Q: The target is the CID domain of human calcium homeostasis endoplasmic reticulum protein: ETQLDMNEFDNLLQPIIDTCTKDAISAGKNWMFSNAKSPPHCELMAGHLRNRITADGAHFELRLHLIYLINDVLHHCQRKQARELLAALQKVVVPIYCTSFLAVEEDKQQKIARLLQLWEKNGYFDDSIIQQLQSPALGLG

The starting minibinder is: MSRRELERFFRRAARRHARDFKRDQGLPADSPVEIRLDLDRGVVRVKIFAGGRVYGLVLFYDPEYNEVYVKMIL

In silico complex, binder last:
């Protein structure tokens, strides 16, 4: 049976949402790697992040700071060759990015789009995913 | 790695990331850059000034792979 302490996860996410310091990001990232025991565990973590970030009424700072957590996890997944966690994040990144992009005005959209350019440069996602991210209204549709 | 060597490493990486960012965003290559180092936390903050706007990068140091990578774009 797949089981994760989501209260513990949320307790680690809150400092990221509030302050987004390196220590807060590192604590969340370390928890995710420590709990990435199987594909279902990875999918539960990634799905939880998707649910938090795409929730109606989520503030932009919450969305952005948790996307910064995802960016850090992607970096480490690529270096550690953590294929299962990377795959789980790849399954949720389109709704995460597109919801966040469409929820804000142009200035903030440009900020988010610069992160997409970084992800493309770093090779975290295949062309199909990148194309969906580059067309946010179509990616959700 | 000594503290001085780490500082030089962080500054070199910061300049590279700033240069790459200017190129990727179509900003003038001679746009001024401000670099602030937090060696104790392994954090580097970069500001790029172009066209009356300020662009920010926050870089993290990964000691396991000896890399300084872009964590946040502000």

All structures and outcomes here come from computation, not from experiment. What does Y to E at binder position 65 do?

A: The mutant scores level with the start, which remains the running best. Glutamate still rests against target R79 but loses tyrosine's hydrogen bond to that residue's backbone, so the bond seems dispensable.

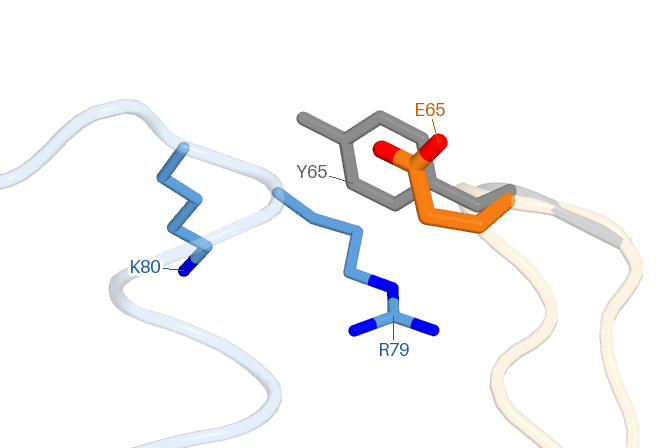
Y to E at position 65, with the old side chain gray, the new one orange, and target R79 and K80 blue. In every panel, a dashed line is a polar contact in that particular model; the text follows the consensus of the predictions, so the two can differ.

Q: And M to Q at position 72?

A: The prediction hardly moves, so methionine stays. Both side chains lie against target Y68, while glutamine trades packing on target C20 for a hydrogen bond to its backbone. A polar tip appears tolerable here.

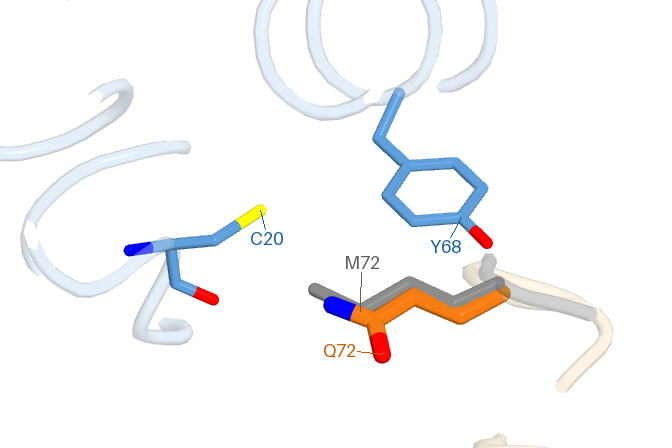
M to Q at position 72, beside target C20 and Y68.

Q: What about V to L at position 70?

A: It scores about the same and is not kept. Valine, in the binder's fourth strand, touches target L118 and makes a backbone hydrogen bond to target N71. The mutant's placement is too uncertain to say what leucine does.

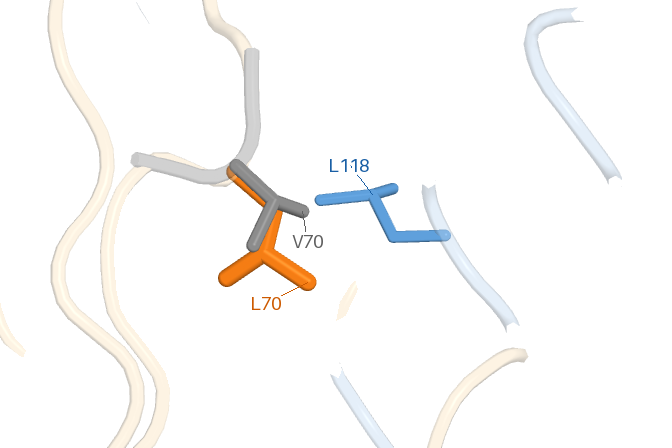
V to L at position 70, near target L118.

Q: How do K to N at position 71 and M to L at position 72 fare together?

A: They bring a slight predicted gain, making this mutant the running best. Position 71 keeps its backbone bond to target N71 but gives up lysine's contacts with target I25, Y68 and D72. Leucine holds on to target Y68 and leaves C20. These losses don't explain the gain, and neither mutation can be credited alone.

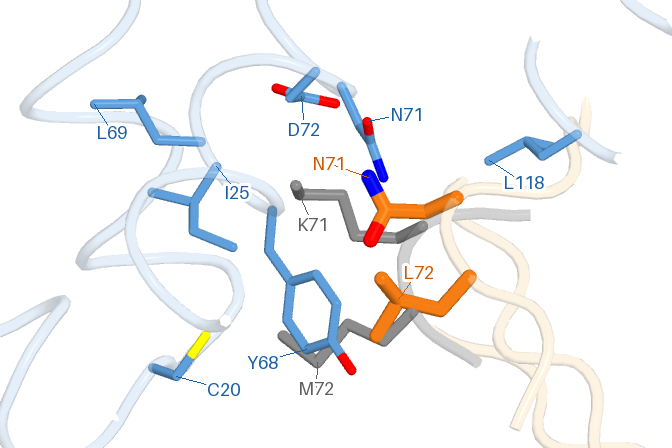
K to N at position 71 and M to L at position 72, with target residues including C20, I25, Y68, N71 and D72.

Q: What happens with E to W at position 67?

A: The predicted loss is large, so glutamate stays. It forms a salt bridge with target R79, which a bulky, uncharged ring cannot replace. That may be the cause, though the mutant has no reliable docked position.

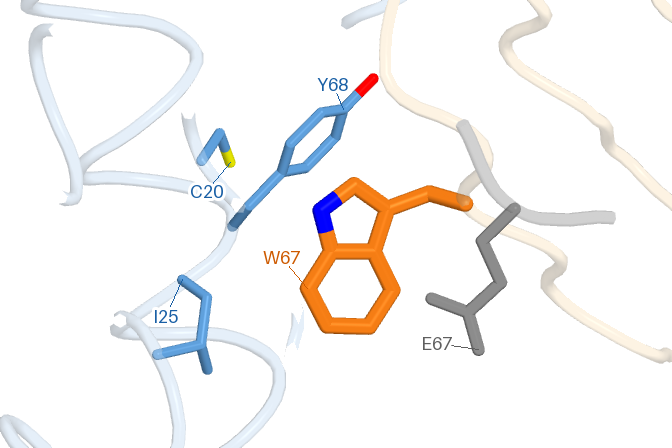
E to W at position 67, with the old binder overlaid on the new pose and target C20, I25 and Y68 drawn.

Q: And L to K at position 72 with I to A at position 73?

A: This mutant scores far below the running best and is dropped. Leucine packs against target Y68, and isoleucine against target R114 and L118. Alanine would offer much less nonpolar surface, but the new arrangement is uncertain, and either mutation could be responsible.

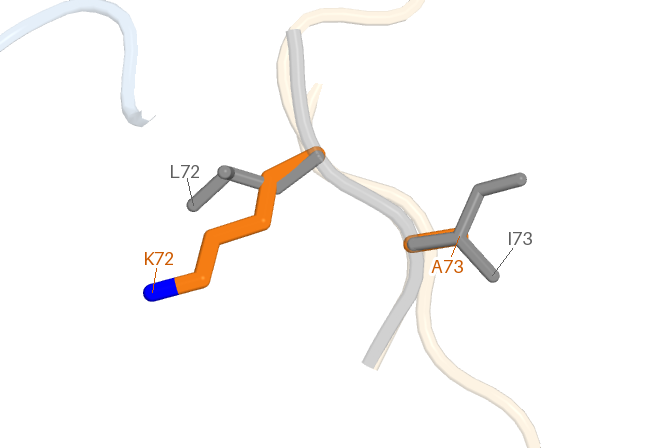
L to K at position 72 and I to A at position 73, with the old binder overlaid on the new pose.

Q: What of E to Q at position 67 with I to E at position 73?

A: That is a predicted loss, and neither is kept. Glutamine removes the charge that pairs with target R79, while glutamate puts a charge where isoleucine meets target R114 and the nonpolar L118. Either could hurt, and the modelled complex is too doubtful to tell.

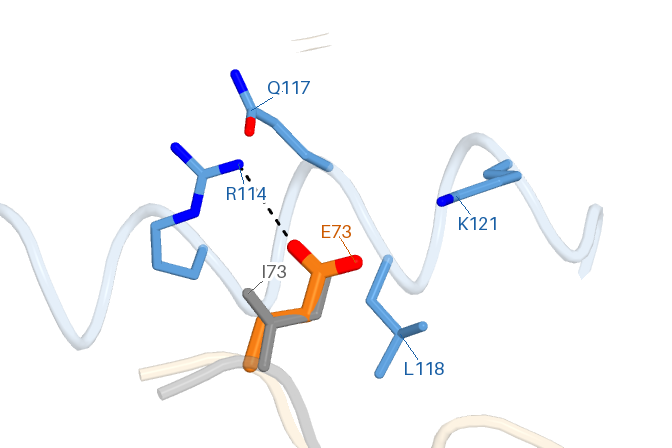
I to E at position 73, with target R114, Q117, L118 and K121.

Q: How does Y to L at position 69 do?

A: No real change is predicted, so tyrosine remains. Leucine preserves the packing against target H75 but cannot hydrogen-bond to target D72, which suggests the packing matters more than the hydroxyl.

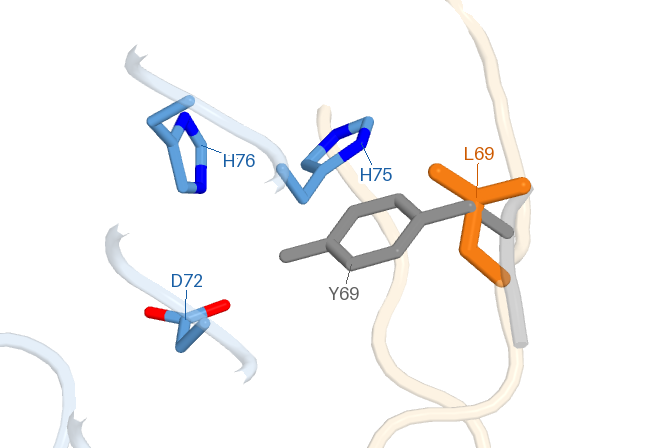
Y to L at position 69, beside target D72, H75 and H76.

Q: And Y to D at position 69 with V to D at position 70?

A: The pair is set aside after a large predicted loss. The original residues cover target H75 and L118. Short, charged aspartates probably do that poorly, and one could repel target D72, but no trustworthy pose shows this.

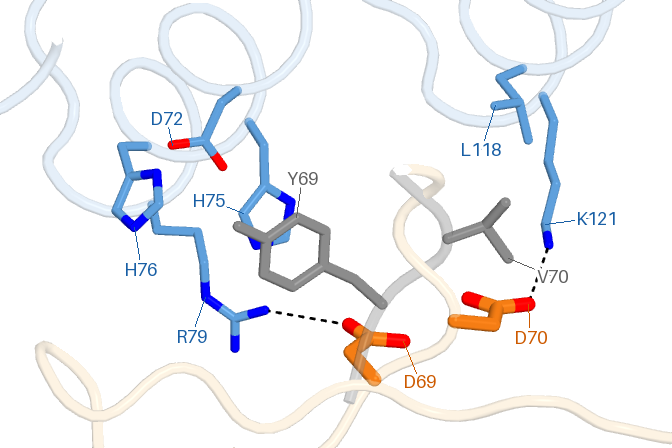
Y to D at position 69 and V to D at position 70, with target residues including D72, H75 and L118.

Q: What does Y to W at position 55 do?

A: It roughly ties with the running best, which stands. Either ring, in the binder's third strand, lies against target R114, so the larger aromatic seems to fit without adding much. Elsewhere, contacts are both gained and lost.

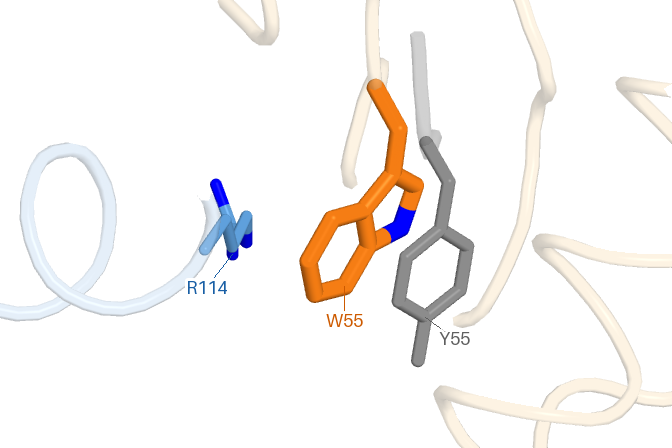
Y to W at position 55, beside target R114.

Q: What about Q to N at position 25?

A: The mutant scores below the running best, so glutamine stays. From the binder's helix, glutamine hydrogen-bonds to target Q117, whereas asparagine, one carbon shorter, only grazes it. The salt bridge from binder D24 to target K121 also goes. Reach seems to matter here.

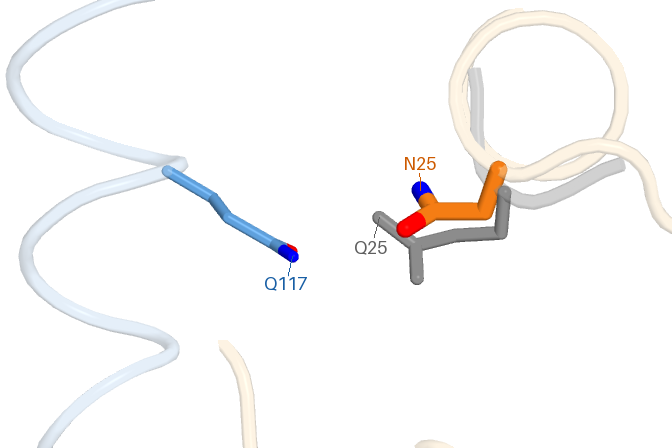
Q to N at position 25, near target Q117.

Q: And Y to L at position 69 with L to V at position 72?

A: A large predicted loss follows, and neither is carried forward. Leucine at 69 is neutral alone, which points to valine or the combination. Short, branched valine may not reach target Y68 as leucine at 72 does, although the mutant cannot be placed with confidence.

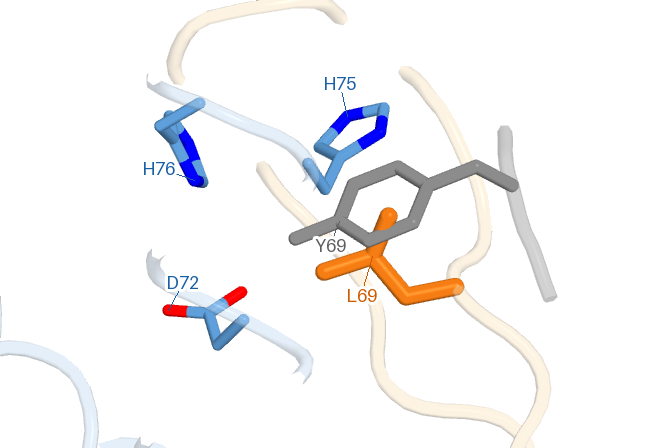
Y to L at position 69, with target D72, H75 and H76.

Q: How about L to K at position 72 with L to E at position 74?

A: This mutant scores far above the running best and replaces it. Lysine keeps the packing on target Y68, adds packing on target C20 and hydrogen-bonds to the C20 backbone. Position 74 stays peripheral: leucine brushes target Y68 and R114, and glutamate brushes Y68 and K111, where its negative charge may help.

Neither mutation is tested alone, so the credit can't be divided. Lysine's presence here does suggest that alanine at 73 drives the loss in the earlier lysine pair.

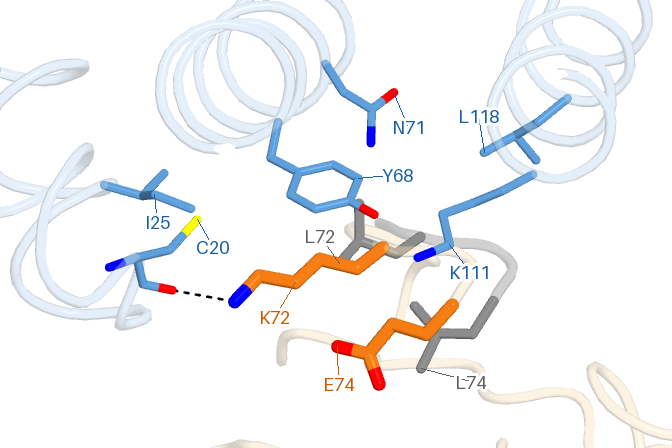
L to K at position 72 and L to E at position 74, with target residues including C20, Y68 and K111.

Q: What comes of I to L at position 48 with V to L at position 70?

A: A predicted loss, leaving the running best unchanged. Position 48, in the second strand, has no consistent target contact with either residue. Leucine at 70 still meets target L118 but lacks valine's backbone bond to target N71. Since that mutation alone is neutral in the starting design, the cause could be position 48, the changed background or the combination.

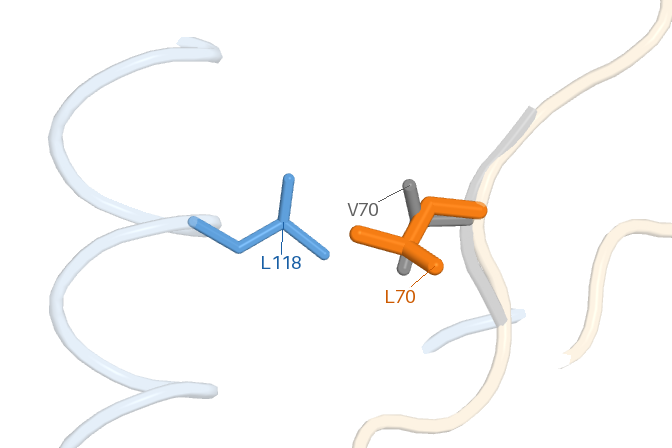
V to L at position 70, beside target L118.

Q: And N to A at binder position 71?

A: With a slight predicted gain, this mutant becomes the running best. Alanine loses asparagine's hydrogen bond to the backbone of target Y68 but keeps its own backbone bond to target N71, and binder I73 gains contact with target L115. A small side chain may let the strand settle more comfortably.

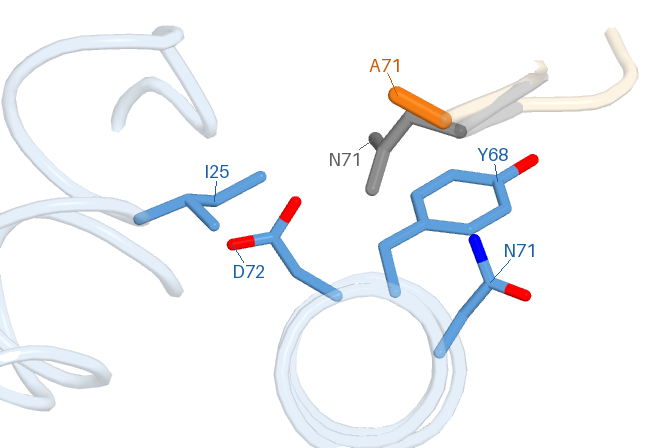
N to A at binder position 71, with target I25, Y68, N71 and D72.

Q: Which design is best overall?

A: That latest mutant, which scores far above the start and has a confidently predicted interface. Its net mutations are K to A at position 71, M to K at position 72 and L to E at position 74.

Its sequence is: MSRRELERFFRRAARRHARDFKRDQGLPADSPVEIRLDLDRGVVRVKIFAGGRVYGLVLFYDPEYNEVYVAKIE

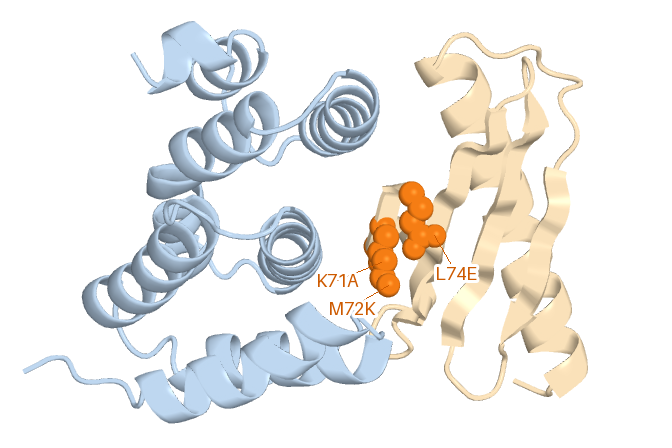
The whole final complex, with the target pale blue, the binder pale orange and side chains that differ from the start as orange spheres.

Q: What does this target want from a binder?

A: The predictions favor a fourth strand whose backbone hydrogen-bonds to target Y68 and N71. Along that strand, they favor glutamate at 67 for target R79, tyrosine or leucine at 69 for target H75, and nonpolar valine at 70 and isoleucine at 73 for target L118. Position 71 can be small. Position 72 suits a side chain long enough to lie against target Y68, with lysine doing best in the company of glutamate at 74. Elsewhere, glutamine at 25 reaches target Q117, and tyrosine or tryptophan at 55 covers target R114.

They argue against tryptophan at 67 and a shorter amide at 25. On the less direct evidence of paired mutations, they also disfavor aspartates at 69 and 70, valine at 72, and alanine or glutamate at 73.